# Minibinder design against a Nocardia recombinase family protein

The target is a recombinase family protein from Nocardia.

Target sequence: MTALLPLAYGYLRDDLIGDRDRERGEDTLRAAARSLGYELAAVFHEPPPQDGLLPPAFADLIQECRRAAAHVVITLPGHLSNMSMSRMVLQEVLHVRAEAVVHEVAH

Starting binder sequence: MSAEERRTFRLYKFALSVLAREYPDLVGPRALRVAKTDSIPVKRRGLLRAFKIIAKAKGLDEDQVAARILMEGLEELRAAERQ

Structure prediction before any mutation:
């Protein structure tokens, strides 16, 4: 057994990938995490848009990053946003609240 | 300081200004003082303290307070960038 890798968490909007592609989405994030030297501990799936400023799965992601002292979030392009908040806002909420940075899987 | 760090610095400065304007009695003087510092970590800690104070005083969720204030700060940053 090799040394344990630090943990990362994933974030995916289900409205952007559809239920049939959830496993493929998670596999993409896991491969990206591994290439960065991280073990993907879990993926938070955001349900279709709801009331409120902060999406509920994103809020759960913040709390888990804080609890686990995990500082890396992996996502797909366009997933870290909603109608009321841009990527920059959500990215900075993660940075301010959990000291976590976002890596989008894209070249 | 990178371009991204400079933008973060300005975002936090604007977010602290928003706090001072919207919550002058709860966090105003501290928010203005912190906004003048030259340190992203100091600004981040000042934001975190302000979010906690506001959330407790108003019965709000800290993450929701953070999201709103940072969103308003970003709006001000974007307006400043268009000058």
């Amino acid at each position: 057994m090799t040394a344990l890798l630090p943990l990362a968490y994933g974030y995916l909007r289900d409205d952007l990938i559809g239920d049939r592609d959830r496993e493929r989405g998670e596999d993409t994030l896991r491969a990206a995490a591994r290439s960065l030297g991280y073990e993907l501990a879990a993926v938070f799936h955001e349900p279709p848009p709801q009331d409120g400023l902060l999406p509920p799965a994103f809020a759960d992601l913040i709390q888990e990053c804080r609890r686990a002292a995990a500082h890396v979030v992996i996502t797909l392009p366009g997933h870290l946003s909603n109608m009321s908040m841009s990527r920059m806002v959500l990215q900075e909420v993660l940075h301010v609240r959990a000291e976590a940075v976002v890596h989008e899987v894209a070249h | 300081m990178s371009a991204e760090e400079r933008r973060t610095f300005r975002l936090y400065k604007f977010a602290l200004s928003v706090l001072a304007r919207e919550y002058p009695d709860l966090v105003g003087p501290r928010a203005l003082r912190v906004a003048k510092t030259d340190s992203i970590p100091v600004k981040r800690r000042g934001l975190l303290r302000a979010f906690k104070i506001i959330a407790k005083a108003k019965g709000l969720d800290e993450d929701q307070v953070a999201a709103r204030i940072l969103m308003e700060g970003l709006e001000e940053l974007r307006a400043a960038e268009r000058q």

Every structure and outcome here reflects a computed view of the interface, and none is a laboratory measurement.

## The binder helices facing target M88 and R97

The first mutant is R7W/A66D, with the starting binder as the template. Binder R7, in helix 1, rests against target M88, and binder A66, in helix 4, against target R97. On this prediction, the pair would make binding far weaker. The mutant cannot be placed reliably on the target, so its contacts are unknown. Either larger side chain could crowd the interface.

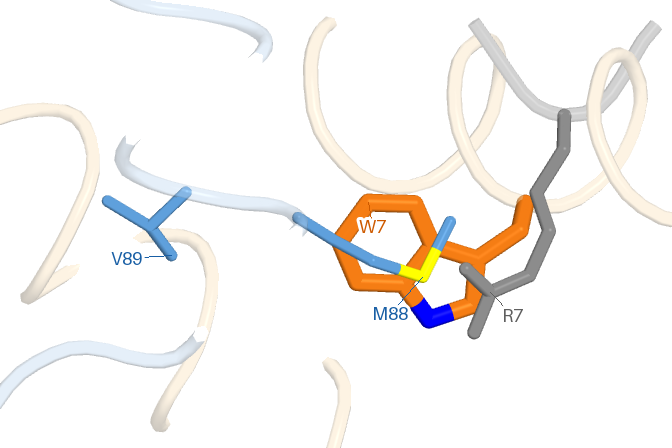
R7W beside target M88 and V89, with the old side chain in gray, the new one in orange and target residues in blue. Here and below, any dashes link polar atoms that lie close in one sampled model; the text follows the consensus of the predictions, so the two can differ.

R44I/L48F alters helix 3. Binder R44 lies against target V96 and E99, hydrogen bonding to the backbone of the former and forming a salt bridge with the latter, while binder L48 touches target V96 and R97. The predicted grip is far looser than before. No dependable pose emerges. Isoleucine cannot supply arginine's polar interactions, a plausible cost, though the phenylalanine may contribute.

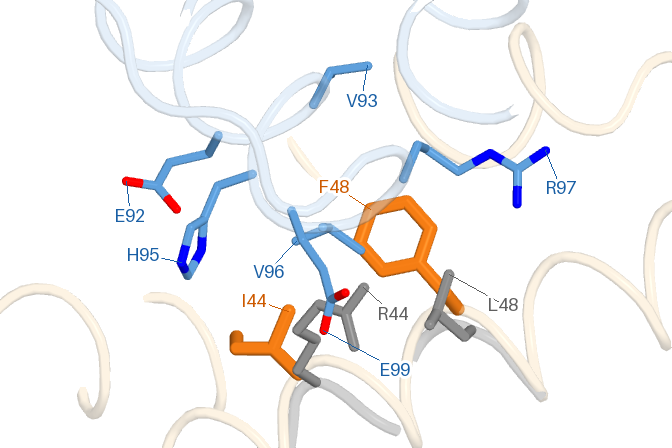
R44I/L48F laid onto the template's pose, near target V96, R97 and E99.

In helix 4, D63N/R68V replaces an aspartate that touches target I62, hydrogen bonds to target Q63 and pairs with target R97, along with an arginine that grazes target L53. One would expect this mutant to bind more weakly than the template. Its placement is uncertain, but neutral asparagine presumably gives up the attraction to target R97.

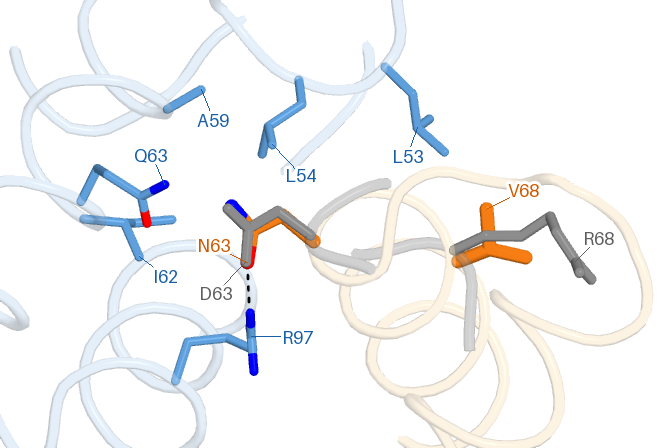
D63N/R68V with target L53, I62, Q63 and R97.

E4Q/E62W changes two binder glutamates: E4 in helix 1 only brushes target Q91, and E62 in helix 4 lies against target R97 in a salt bridge. With both replacements in place, the binder is predicted to hold the target far more loosely. No trustworthy geometry shows whether the cause is the tryptophan's bulk, the reduced negative charge or something else.

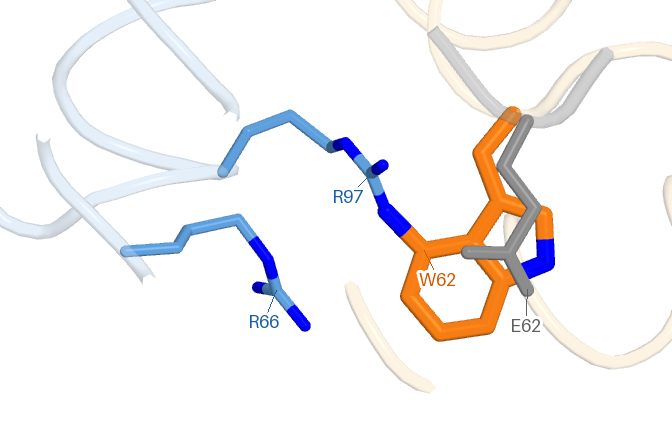
E62W beside target R66 and R97.

A66D/M71V replaces the alanine next to target R97 and a helix 4 methionine that touches target L53 and V89. As modelled, this would weaken binding greatly, and the new contacts are unresolved. Aspartate near an arginine might seem attractive, but both mutants carrying A66D fare badly, suggesting that the position lacks room for a carboxylate.

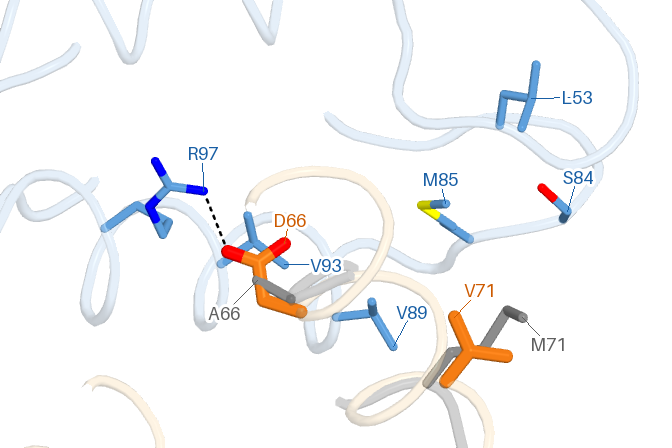
A66D/M71V among target L53, M85, V89 and R97.

E62F/R68W puts aromatic rings in place of binder E62, paired with target R97, and binder R68, at the fringe of target L53. The computed hold on the target is much looser than the template's. No clear binding mode results. Large rings may find no pocket at these sites, though their effects cannot be separated.

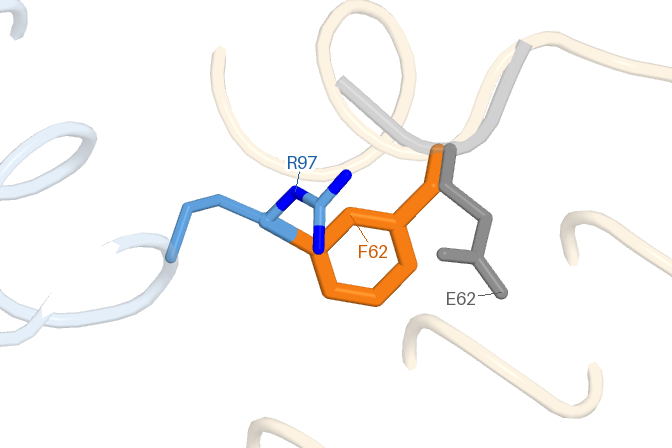
E62F next to target R97.

R7Y/A66E returns to the binder residues that meet target M88 and R97, respectively. Compared with the template, this mutant would be expected to bind far more weakly, and its position on the target is unsettled. The result fits a shortage of space at binder position 66, but an aromatic residue at position 7 is again an alternative explanation.

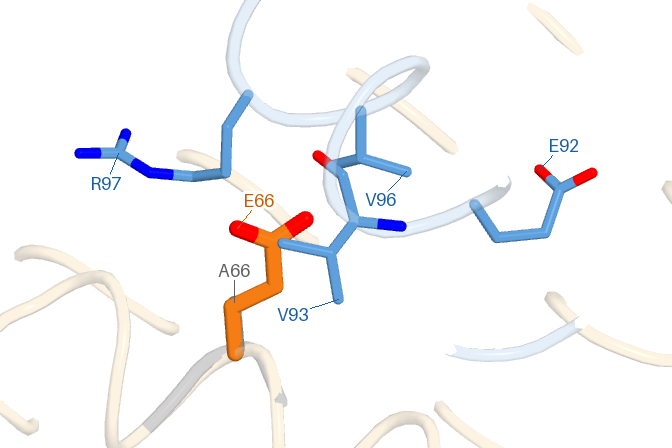
A66E superimposed on the template's pose, with target E92, V93, V96 and R97.

R44Q/L70Y replaces the arginine that engages target V96 and E99, and a helix 4 leucine seated against target E92 and V93. Once these replacements are made, the modelled binder attaches more loosely. Its contacts cannot be read with confidence. Glutamine cannot form the salt bridge, and tyrosine may be too large for the leucine's seat.

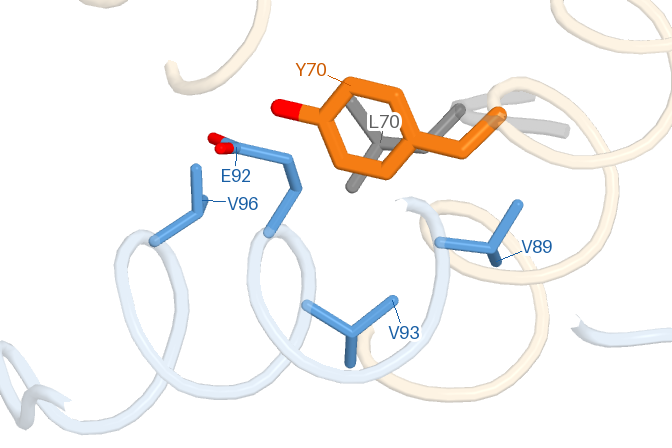
L70Y among target V89, E92, V93 and V96.

E62G/R68L exchanges the glutamate paired with target R97 for glycine, and the arginine skimming target L53 for leucine. The prediction is for far weaker binding, with no reliable arrangement of the two chains. Glycine could make helix 4 too flexible. However, every mutant lacking binder R68 has also declined, so that arginine may matter more than its faint contact suggests.

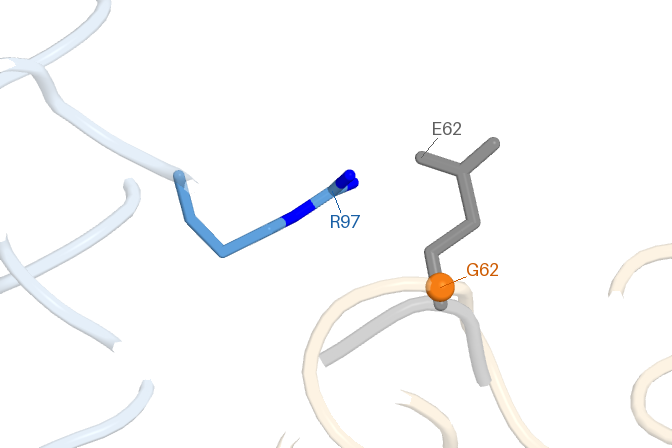
E62G beside target R97.

## Helices 1 and 4 along target E92, H95 and R97

L11F/Y12R changes neighbours in helix 1. Binder L11 touches target M88 and E92, while binder Y12 hydrogen bonds to target E92 and H95 and leans on V96. The mutant's predicted grip is far tighter than before, and it becomes the template. Binder F11 keeps the leucine's partners, R12 forms a salt bridge with target E92 and a hydrogen bond to target H95, and binder L47 now reaches target V96. The new charge pair is a likely contributor, although the two replacements arrive together.

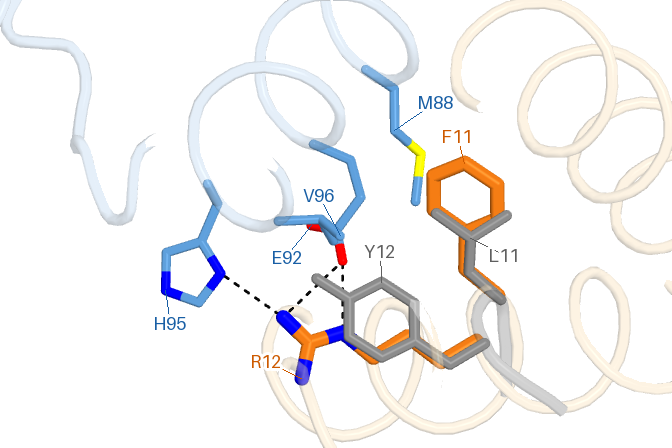
L11F/Y12R with target M88, E92, H95 and V96.

D63P/R78L replaces the aspartate that meets target I62, Q63 and R97, and a helix 4 arginine that scarcely reaches target S86. One would expect much weaker binding than with the new template. The complex is too uncertain to interpret directly. Proline at position 63 removes both the charge and a backbone hydrogen bond donor, so it may cost the salt bridge and disturb the helix.

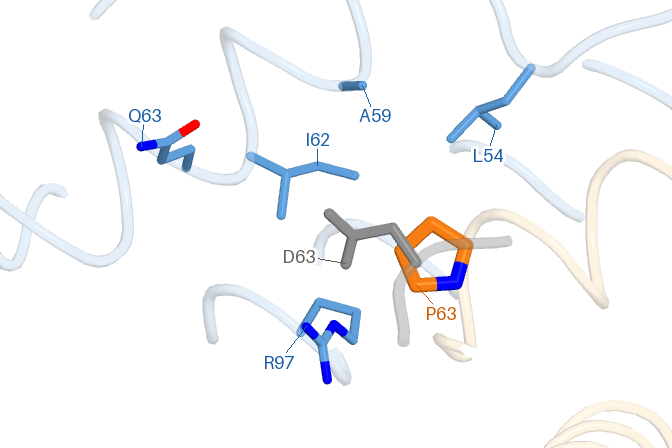
D63P near target L54, I62, Q63 and R97.

R12S/L70S puts serine in place of binder R12, which engages target E92 and H95, and binder L70, which sits against target E92 and V93. So altered, the binder is predicted to bind far more loosely, and it has no well-defined pose. Serine is probably too short to replace the arginine's interactions and too polar to stand in for leucine.

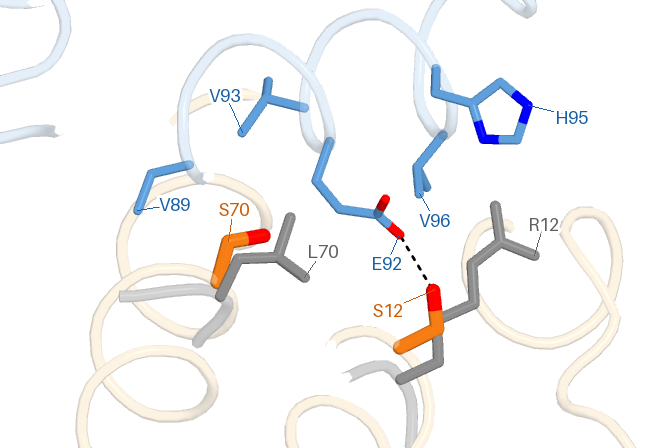
R12S/L70S with target E92, V93 and H95.

F11L/E62P restores leucine where the phenylalanine contacts target M88 and E92, and puts proline where the glutamate pairs with target R97. On this prediction, binding would be stronger, and the mutant becomes the template. Binder L11 keeps the same partners, and P62 rests on target R97 without a salt bridge. Binder M71 eases off target V89, and binder L74 off target M88.

These contacts do not explain the gain. Proline may help by fixing the backbone near the start of helix 4, where it is better tolerated than mid-helix. Neither binder F11 nor the E62 salt bridge appears essential, which points toward R12 in the earlier improvement.

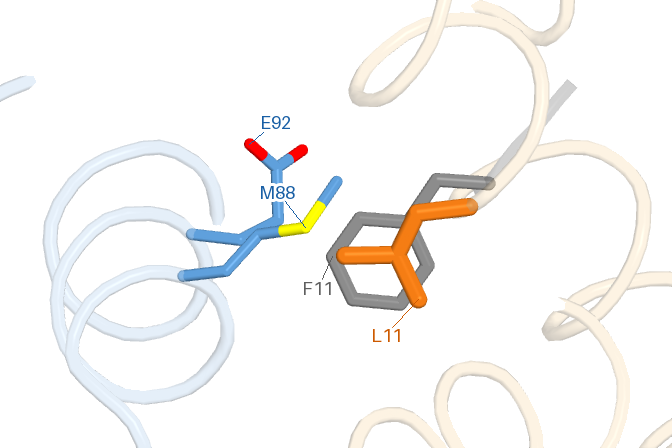
F11L against target M88 and E92.

## The target's S84 to V89 stretch and the surface around V96

M71I/R78N changes two lightly engaged helix 4 residues: binder M71 now only skims target S84, M85 and V89, and binder R78 brushes target S86. The modelled grip is looser than the template's. Binder I71 settles against target M85 and V89, while N78 has no consistent partner. Closer packing does not account for a decline; perhaps isoleucine and asparagine support the helix less well than the residues they replace.

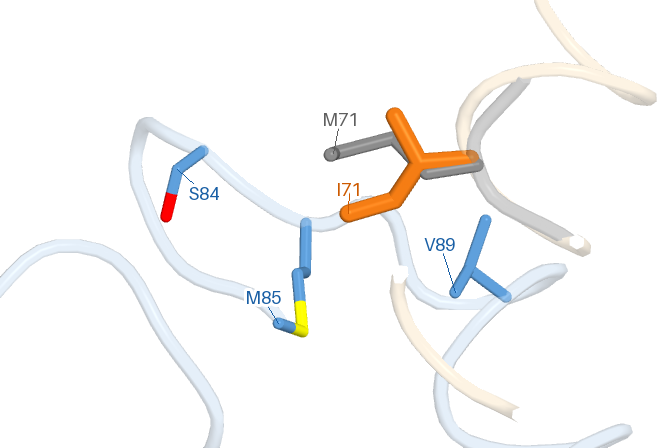
M71I beside target S84, M85 and V89.

F51L/P62W replaces a helix 3 phenylalanine resting on target V96 and the proline against target R97. This mutant would be expected to bind far more weakly than the template. Binder W62 still meets target R97, but L51 hardly reaches target V96. Binder L47 also loses target V96, and binder L48 and A66 lose target R97, although helix 4 gains contacts with target L54 and V89. A smaller residue at 51 and a larger one at 62 may together shift the binder off this patch.

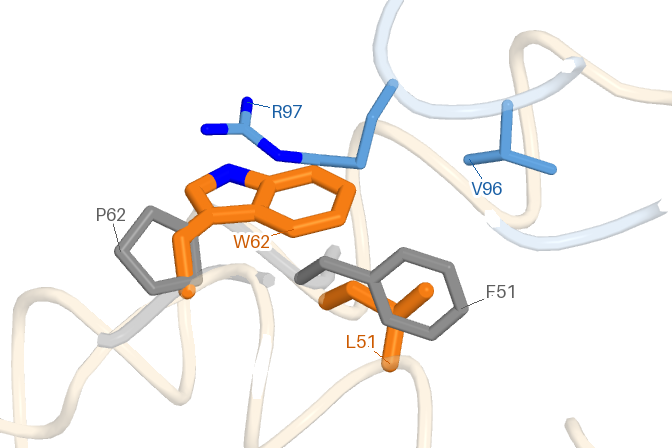
F51L/P62W with target V96 and R97.

T8Y/Q64L alters binder T8 in helix 1, which grazes target M88 and E92, and binder Q64 in helix 4, which lies against target L54. With this pair installed, the computed binding is far looser. Binder Y8 presses on target M88 and E92 and M71 regains target V89, but L64 is only marginally in contact with target L54. The target loop may prefer glutamine, which hydrogen bonds to its backbone in the starting design, or the tyrosine may act as a wedge.

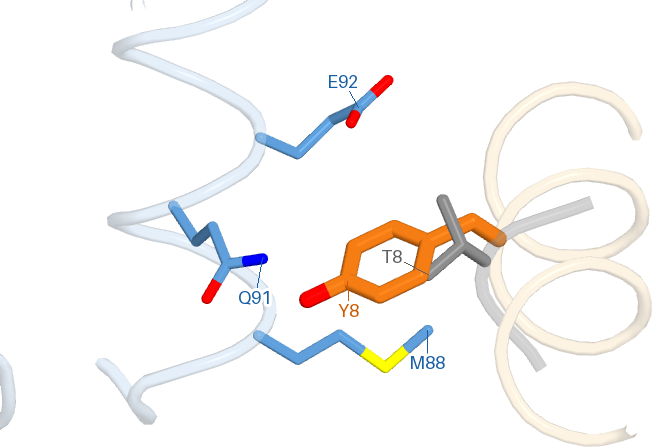
T8Y near target M88, Q91 and E92.

L48D/L74Y replaces two binder leucines, L48 in helix 3 against target R97 and L74 in helix 4 against target V89. By this prediction, the pair would strengthen binding, and it is carried forward as the template. Binder D48 forms a salt bridge with target R97, and Y74 spreads across target S86, M88 and V89. Binder D63 adds a salt bridge to target R66, and binder R68 closes on target L53. Better charge matching and broader coverage are both plausible causes, and neither is tested alone.

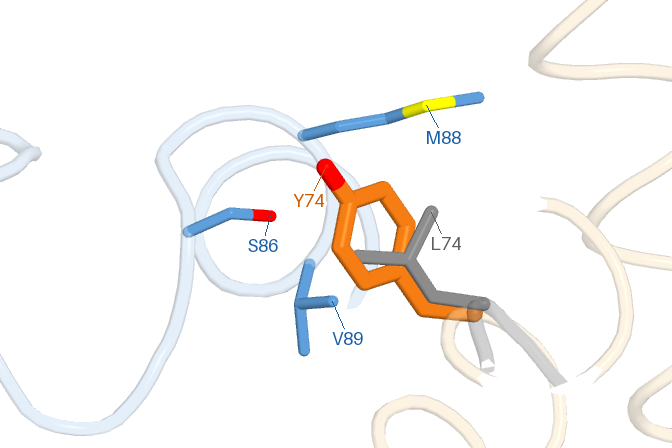
L74Y with target S86, M88 and V89.

L47H/A66F changes the helix 3 leucine touching target V96 and the helix 4 alanine touching target R97. The predicted hold is far looser than before. Binder F66 contacts target V93, V96 and R97, but H47 finds no steady partner. Binder F51 loses target V96, and R44 no longer lies against target H95 and E99. Binder Q64 gains a hydrogen bond to the target L54 backbone and L70 reaches target V89, apparently without compensating. The phenylalanine may prop helix 3 away from the target, and histidine may suit a valine neighbour poorly.

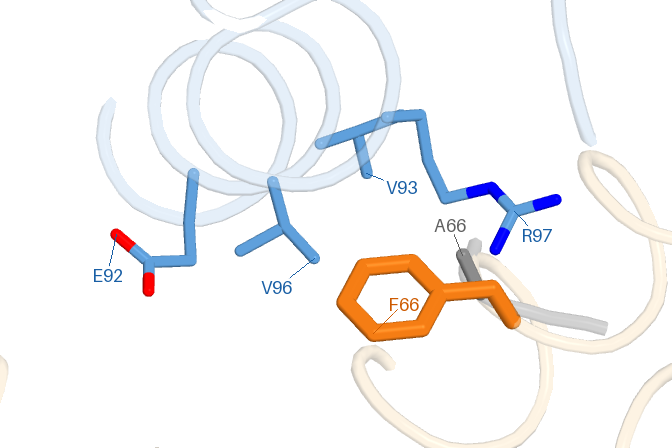
A66F among target E92, V93, V96 and R97.

## The interface as a whole

The best design is the template produced by L48D/L74Y, which differs from the start by Y12R/L48D/E62P/L74Y. It is predicted to bind far better than the starting binder, and its interface is modelled with confidence.

Final binder sequence: MSAEERRTFRLRKFALSVLAREYPDLVGPRALRVAKTDSIPVKRRGLDRAFKIIAKAKGLDPDQVAARILMEGYEELRAAERQ

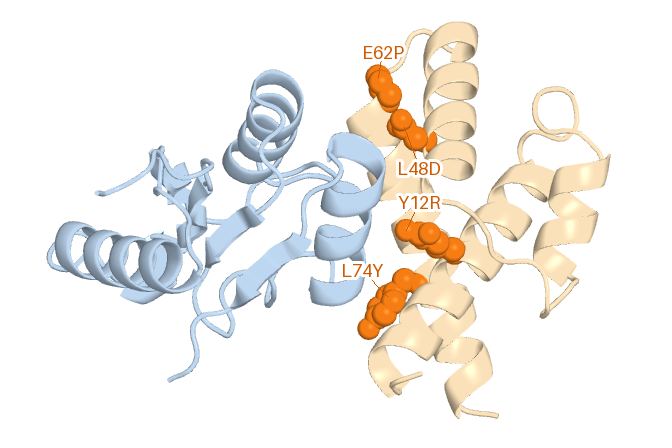
The final complex, with the target in pale blue, the binder in pale orange and side chains that differ from the start as orange spheres.

The predictions favor a binder that covers the hydrophobic face of the target helix running through M88, V89, V93 and V96. Binder L11 and L77 meet target M88, Y74 spans target S86, M88 and V89, L70 covers target V93, and L47 and F51 rest on target V96. Binder Q64, A67, R68 and M71 line the target loops at L53, L54 and M85.

Around that face, they favor complementary charges: arginine at binder positions 12 and 44 for target E92 and E99, and aspartate at 48 and 63 for target R97, with binder D63 also reaching target R66. Binder E4 pairs with target R87. Alanine at binder position 66 and proline at 62 fit closely against target R97.

Since every mutant carries two replacements, the cautions are inferences. The predictions disfavor enlarging binder A66, placing an aromatic residue or glycine at 62, removing the charge at 12, 44 or 63, and trading the hydrophobic residues at 47, 51 or 70 for smaller or more polar ones. They also argue against adding bulk just to gain a local contact, especially where helix 3 then loses its hold on target V96.